Researcher: An aspartate in a target loop, ringed by polar antibody side chains, stands out at this site on CSON004099, a Culicoides protein.

The target is: MVTYEELFAKIEAHINKADKTKERKVPYSYTFKLTKDGNVIKSYFIDLKNLTYKVGEHPADCTITLDHELMVKLGTGAMKAADALSQDLVSIEGKVELVMALETFIGQLNA

The starting antibody Fv is: VH: QVQLQQSGSELVRPGASVKLSCKASGYDFKYFTMHWVKQRPGQGLEWIGTILPLLGSTYYDEKFKNKATLTVDTSSSTAFMQLSSLTSEDSAVYFCTRRGFAGSPGRTFYYWGQGTLVTVSA VL: QAVVTQESALTTSPGETVTLTCRSSTGEDALRPHVNWVQEKPDHFFTGLIGDATIRAPGVPARFSGSLIGHKAALTITGAQTEDESVYFCALRYNGQRVFGGGTKLTVL

Modelled complex:
């Protein structure tokens, strides 16, 4: 089973390898607040516009709070963002469509 | 300031269909799930399903997936529920209700419509 | 499949502390963070009280608190008032669905 630490290590590697000369298909920044039993256990900042990666909470275009195992399901494509949103499984600060934009990034990550 | 205004009472015959409406105001309709709940006299509440207006995506309780159809019209900020093949078991008060999203303390069913009474009578 | 159980009725007096409980037939610990409490006043006037098991909705009086005790959720009213006479429902999340309890009628005499 992939852990959230493994998922975010893969995200960091993907960001570090990205071709900076290409137009960003997902030009937004995200803070992910990962929970276990309702308590935040880890946070990551992912800026897909500027291609930066940080551990911790940082101001972002969209802040998403969700269970750490759900994050793995979304990041591996085992669950769709639409289903997570429709089931109220995520807490969002920012525009809901930015969560849908992550499907494009997830596709790139798993290609 | 958030308001959910539901359509008026319905008296319908068995086997017919009915379409209930829930007009939302005071918030950006497309970004919040709308939920529907059934209340029969002397009984508790039954969750029917939810719709996210931005995407039109729906999720239903298994008991209602062949009974209820949830839709929205985002231009009018209105959610709809169609109930099909009506029987006396469908006689109830039906509510629309909205939950909160991130940035609000706790996520519960904060806002409720006034309810729509549906009576199925021969 | 899941059944959510609440006391059918409780009676208290003004100034007293009363606790309402909510339990899933499955007993799953994963249901605990998704507990919601709603209040129904006469003529189908519903309002949300508690989300995420413990968090008061904006504008809810401080006398209302939510907690998790063992395998059940609790709604405590500390210093009950006559206007607290209502029906209280809990809602749990189970397999992506929501399940309401049967409701507790609280009488304040």
């Amino acid at each position: 089973m992939v852990t959230y630490e493994e998922l975010f290590a893969k995200i960091e590697a993907h960001i570090n390898k990205a071709d900076k000369t290409k137009e960003r298909k997902v030009p937004y920044s995200y803070t992910f607040k990962l929970t276990k039993d309702g308590n935040v256990i880890k946070s990551y900042f992912i800026d897909l516009k500027n291609l930066t990666y940080k551990v911790g909470e940082h101001p972002a275009d969209c802040t998403i709070t969700l269970d750490h195992e759900l994050m793995v399901k979304l990041g591996t494509g085992a669950m769709k963002a639409a289903d997570a949103l429709s089931q109220d499984l995520v807490s969002i600060e920012g525009k809901v469509e930015l969560v849908m934009a992550l499907e494009t990034f997830i596709g790139q990550l798993n290609a | 300031q958030v308001q959910l205004q539901q359509s008026g009472s319905e008296l319908v015959r068995p086997g017919a269909s009915v379409k209930l409406s829930c007009k939302a105001s005071g918030y950006d309709f497309k970004y919040f799930t709308m939920h529907w709940v059934k209340q029969r006299p002397g009984q508790g509440l039954e969750w029917i399903g939810t719709i996210l207006p931005l995407l039109g995506s729906t999720y239903y309780d298994e008991k209602f997936k062949n009974k209820a159809t949830l839709t929205v019209d985002t231009s009018s900020s209105t959610a709809f529920m169609q109930l099909s093949s009506l029987t006396s078991e469908d006689s109830a008060v039906y509510f629309c209700t909205r939950r909160g999203f991130a940035g609000s303390p706790g996520r519960t069913f904060y806002y409720w419509g006034q309810g729509t009474l549906v009576t199925v009578s021969a | 499949q899941a059944v959510v159980t609440q006391e059918s009725a409780l009676t208290t007096s003004p100034g007293e502390t009363v606790t309402l409980t909510c339990r899933s037939s499955t007993g799953e610990d994963a249901l605990r963070p998704h507990v919601n409490w709603v209040q129904e006043k006469p003529d189908h006037f519903f309002t949300g009280l508690i989300g995420d098991a413990t968090i008061r909705a904006p504008g809810v009086p401080a006398r209302f608190s939510g907690s998790l005790i063992g395998h059940k959720a609790a709604l405590t009213i500390t210093g009950a008032q006559t206007e607290d006479e209502s029906v209280y429902f809990c809602a749990l999340r189970y397999n992506g669905q929501r399940v309401f309890g049967g409701g507790t009628k609280l009488t304040v005499l």

Modeller: That is Asp88. Numbering is sequential along each chain; HC and LC mark the antibody's heavy and light chains, and unprefixed residues are the target's. Every structure and binding effect here is predicted, not measured. Asp88 hydrogen-bonds to HC Thr33 and HC His35 and forms salt bridges with HC Arg99 and LC Arg98.

Researcher: Would one anticipate weaker binding with HC Thr33→Tyr/Leu52→Ser?

Modeller: Yes, weaker binding is anticipated. HC Thr33 bonds to Asp88, while HC Leu52 grazes Leu85, Ser86 and Val96. The candidate cannot be placed reliably, and neither swap can be blamed alone.

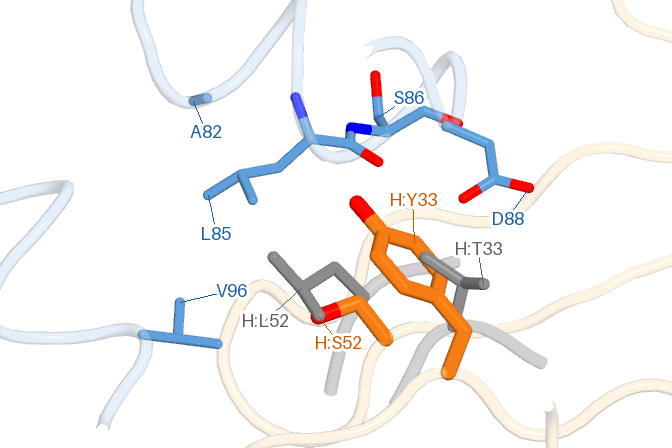
HC Thr33→Tyr/Leu52→Ser near Leu85, Ser86 and Asp88, with old side chains gray, new ones orange and target residues blue. The close-ups each come from a single predicted structure, whose polar contacts are dashed; the text counts only contacts that most of the models share.

Researcher: Is it a worse binder after HC Gly103→Leu?

Modeller: Yes, it is predicted to bind worse. The glycine brushes Ile92 and Glu93. With leucine the pose is uncertain; perhaps this CDR-H3 position needs glycine's smallness or flexibility.

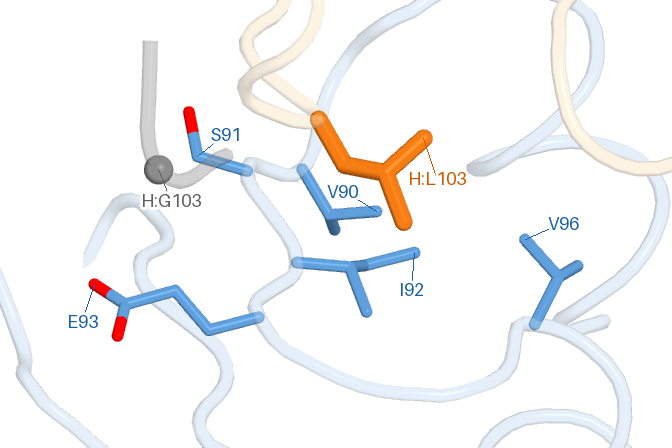
HC Gly103→Leu, overlaid on the earlier pose, near Ile92 and Glu93.

Researcher: Is HC Leu54→Tyr/Arg107→Ser stronger or weaker?

Modeller: Stronger in prediction, so it becomes the parent, the design that subsequent swaps build on. In CDR-H2, leucine only skims Val96, whereas tyrosine's broad ring rests against Val96 and Glu97. Serine gives up arginine's hydrogen bonds to the Asp88 and Val90 backbone, and the pose shifts. The added packing may help, but neither swap is isolated.

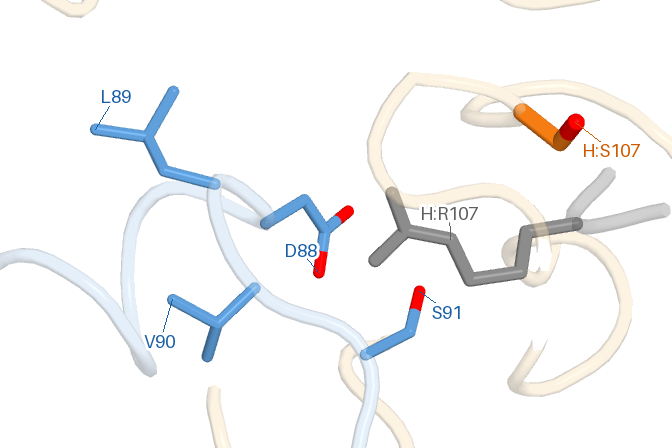
HC Arg107→Ser beside Asp88, Leu89, Val90 and Ser91.

Researcher: Imagine the parent with only HC Arg99→Gly. How would affinity compare?

Modeller: Lower affinity is expected. This CDR-H3 arginine lies against Asp88, pairs with its charge and bonds to the Val90 backbone. Glycine keeps none of that. The pose moves, and hydrogen bonds to Ser86 and Gln87 also disappear.

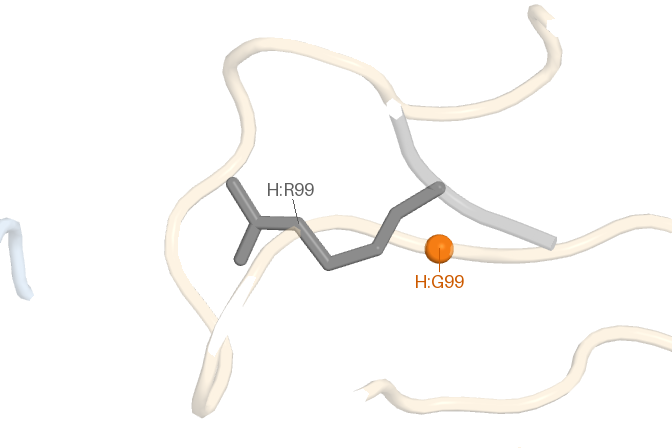
HC Arg99→Gly, with the old binder overlaid on the new pose.

Researcher: Should I expect HC Pro105→Gly to boost binding?

Modeller: No, expect essentially no change. This CDR-H3 proline only grazes Thr65 and the stretch from Asp88 to Ser91, so losing those contacts apparently costs little. The parent stays.

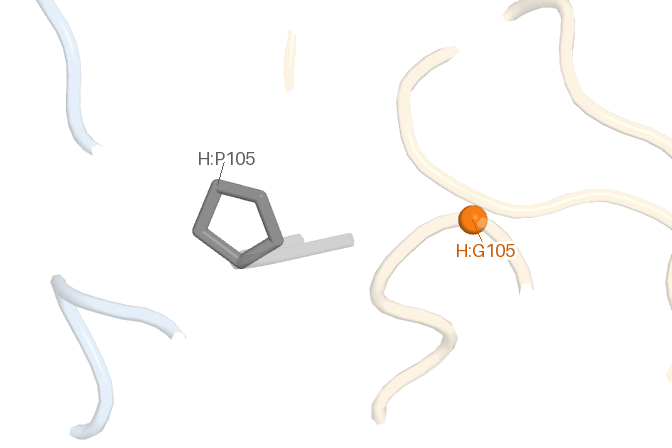
HC Pro105→Gly, with the old binder overlaid on the new pose.

Researcher: Would one anticipate HC Thr108→Arg/LC Ile55→Ser binding less well?

Modeller: Yes, weaker binding is anticipated. Where threonine hardly reaches Asp88, arginine adds a salt bridge and a backbone hydrogen bond, but HC Ser57 loses its bond to Ser86. LC position 55 makes no lasting contact either way. A new salt bridge does not guarantee a net gain.

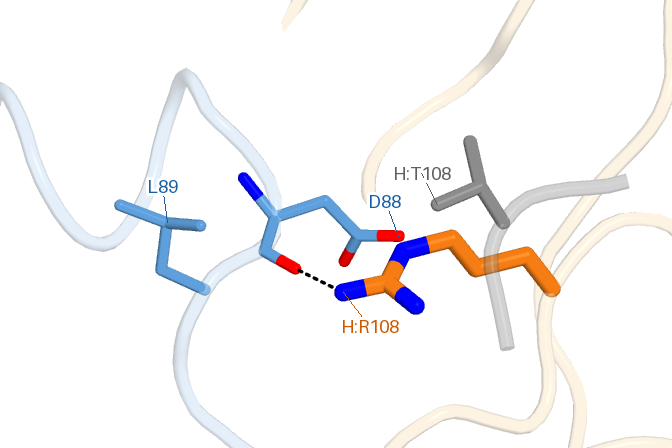
HC Thr108→Arg beside Asp88 and Leu89.

Researcher: Is the binder worse after HC Arg99→Leu/Pro105→Gly?

Modeller: No, predicted binding is about the same, and the parent stays. Leucine loses the salt bridge but still lies against Asp88, while glycine just brushes Ser91. Since the proline swap alone is neutral, bulk at HC 99 seems to matter more than charge.

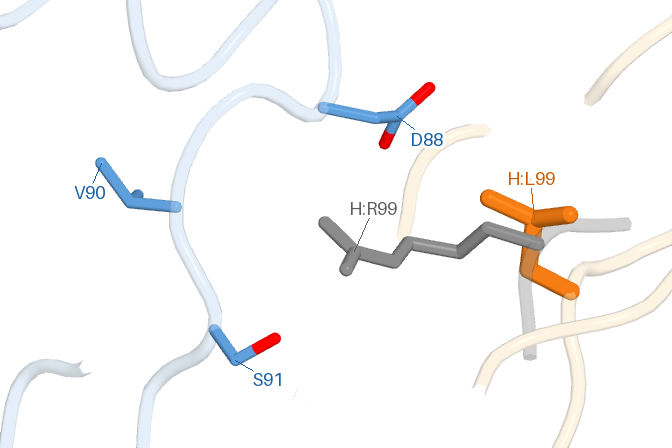
HC Arg99→Leu beside Asp88, Val90 and Ser91.

Researcher: Is the LC His34→Trp candidate stronger or weaker?

Modeller: Stronger, as modelled, and it becomes the parent. Neither CDR-L1 side chain holds a steady target contact in this comparison. However, HC Pro105 now meets Leu66 and LC Asp52 meets Gly38, so the larger ring may help by settling neighbouring loops.

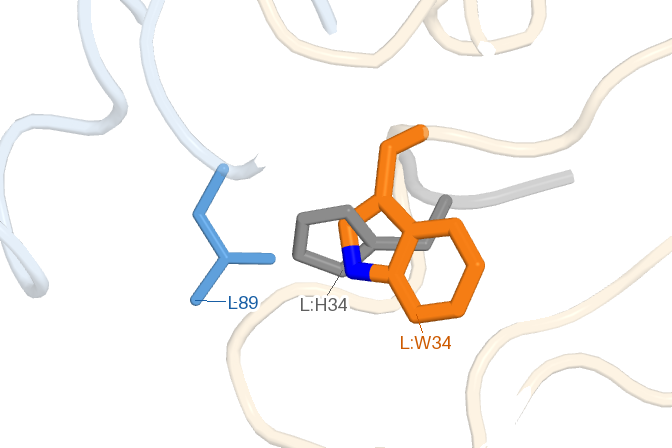
LC His34→Trp near Leu89.

Researcher: Suppose only HC Ser104→Asn/LC Thr54→Gly differs. What happens to affinity?

Modeller: Computed affinity is lower. Serine's light touch on Ser91 goes, as does threonine's on Asp37 and Asn39. HC Ala102 also leaves Glu93, and LC Asp52 leaves Gly38. Either swap might disturb its loop.

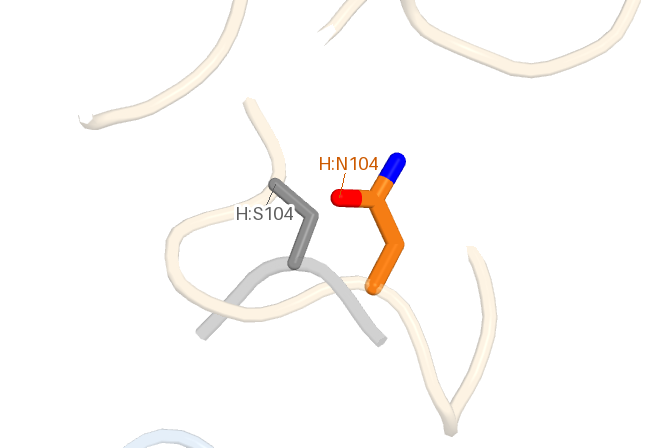
HC Ser104→Asn, with the old binder overlaid on the new pose.

Researcher: Should I expect a boost from LC Pro33→Met?

Modeller: No, expect a steep decline. Proline sits against Asp37, and methionine does not. LC Arg32 takes up that contact and LC Arg98 gains a salt bridge to Asp88, but CDR-H2 loses contacts with Asp83 and Ser86. Proline's rigidity may support the wider fit.

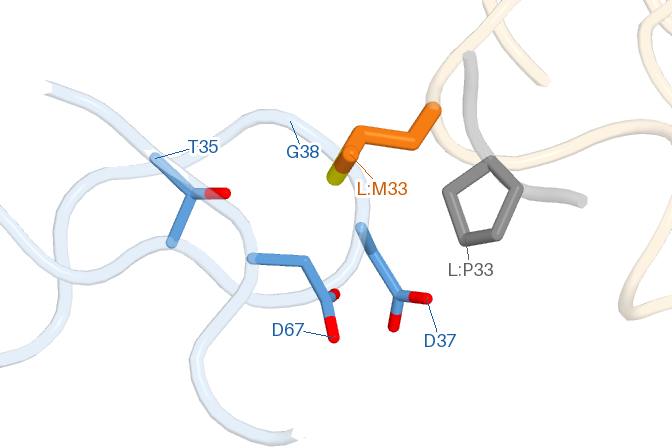
LC Pro33→Met near Thr35, Asp37, Gly38 and Asp67.

Researcher: Would one anticipate poorer binding from HC Thr33→Lys/Tyr59→Ile?

Modeller: Yes, far weaker binding is anticipated. Threonine hydrogen-bonds to Asp88; tyrosine bonds to Asp83 and covers Ser86 and Gln87. No trustworthy pose emerges for the candidate. Lysine may be too long despite its complementary charge, though losing tyrosine could matter as much.

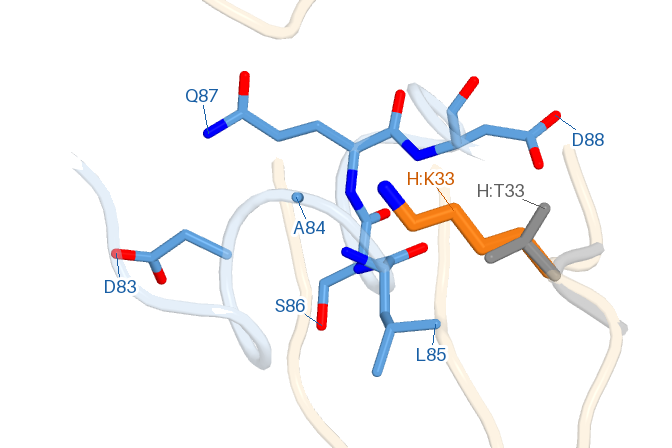
HC Thr33→Lys, overlaid on the earlier pose, near Asp83 through Asp88.

Researcher: Does HC Leu52→Phe make a worse binder?

Modeller: No, it is predicted to bind far better and becomes the parent. Phenylalanine keeps leucine's contacts with Leu85 and Ser86 and also reaches Val96, plausibly filling a hydrophobic gap. HC Thr33 switches its hydrogen bond from Asp88 to the Leu85 backbone, and HC Arg99 gains bonds to the Asp88 and Val90 backbone.

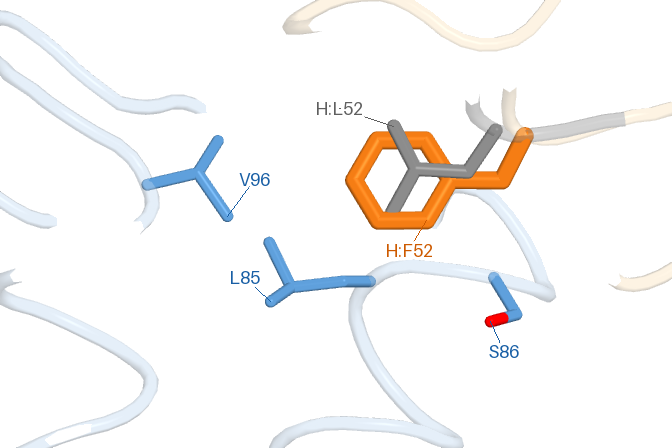
HC Leu52→Phe beside Leu85, Ser86 and Val96.

Researcher: On this parent, is HC Pro105→Gly stronger or weaker?

Modeller: Weaker, by prediction. Proline now nestles against Thr65, Leu66 and Val90, and glycine loses all of that. The once neutral swap probably costs more because proline has acquired a packing role.

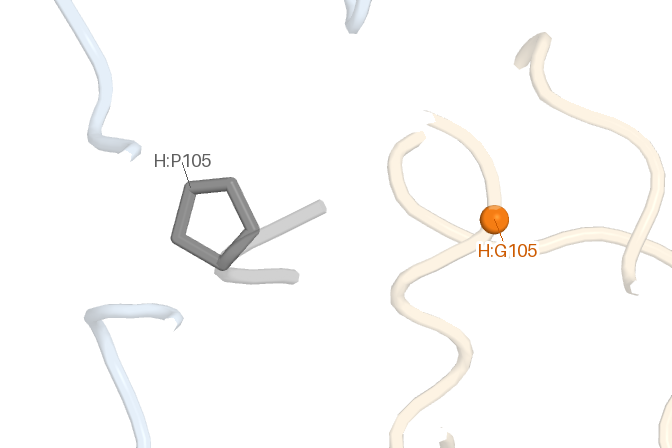
HC Pro105→Gly, with the old binder overlaid on the new pose.

Researcher: Imagine HC Ser104→Asn alone. How would affinity compare?

Modeller: Lower than the parent's, as computed. A faint contact with Ser91 disappears, while the HC Ala102 backbone gains a hydrogen bond to it. These contacts do not explain the decline.

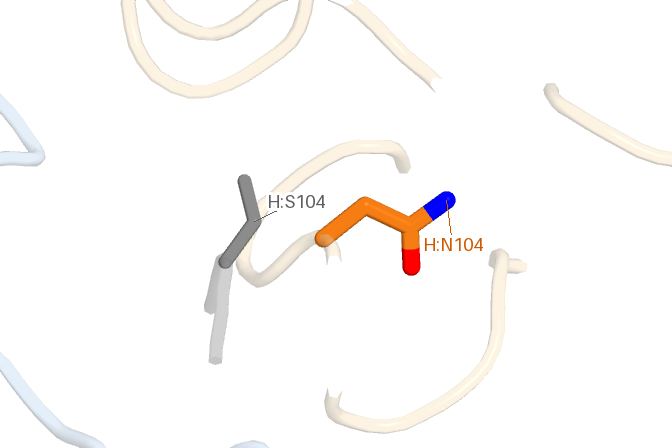
Close-up of HC Ser104→Asn.

Researcher: Which design comes out best overall?

Modeller: The one carrying HC Leu52→Phe/Leu54→Tyr/Arg107→Ser and LC His34→Trp. It is predicted to bind far better than the start, with a confidently modelled interface in which LC Trp34 does rest against Leu89.

Its sequence is: VH: QVQLQQSGSELVRPGASVKLSCKASGYDFKYFTMHWVKQRPGQGLEWIGTIFPYLGSTYYDEKFKNKATLTVDTSSSTAFMQLSSLTSEDSAVYFCTRRGFAGSPGSTFYYWGQGTLVTVSA VL: QAVVTQESALTTSPGETVTLTCRSSTGEDALRPWVNWVQEKPDHFFTGLIGDATIRAPGVPARFSGSLIGHKAALTITGAQTEDESVYFCALRYNGQRVFGGGTKLTVL

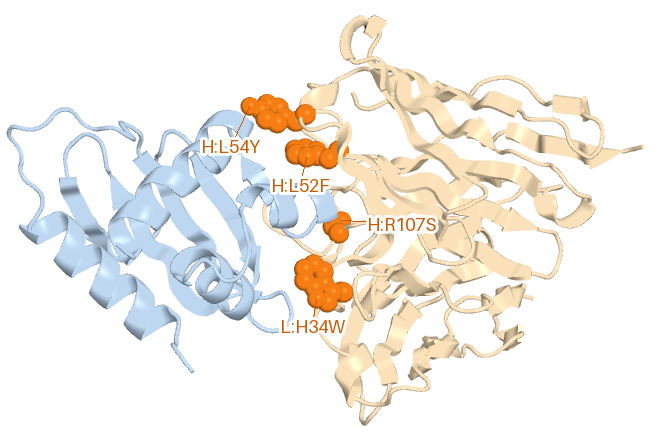
The whole final complex, with the target pale blue, the binder pale orange and changed side chains as orange spheres.

Researcher: What does this target want from a binder?

Modeller: The predictions favor aromatic rings around Val96: above all HC Phe52, which also covers Leu85, alongside HC Tyr31 and HC Tyr54, which reach Glu97. Around Asp88 they favor compact HC Thr33, hydrogen-bonding HC His35 and a substantial side chain at HC 99, not necessarily charged. HC Ser57 and HC Tyr59 supply hydrogen bonds to Ser86 and Gln87, while a large ring at LC 34 and prolines at LC 33 and HC 105 appear to support the fit. The predictions discourage glycine at HC 99, leucine at HC 103 and asparagine at HC 104. On the weaker evidence of paired swaps, they also discourage bulk at HC 33 and another arginine facing Asp88 from HC 108.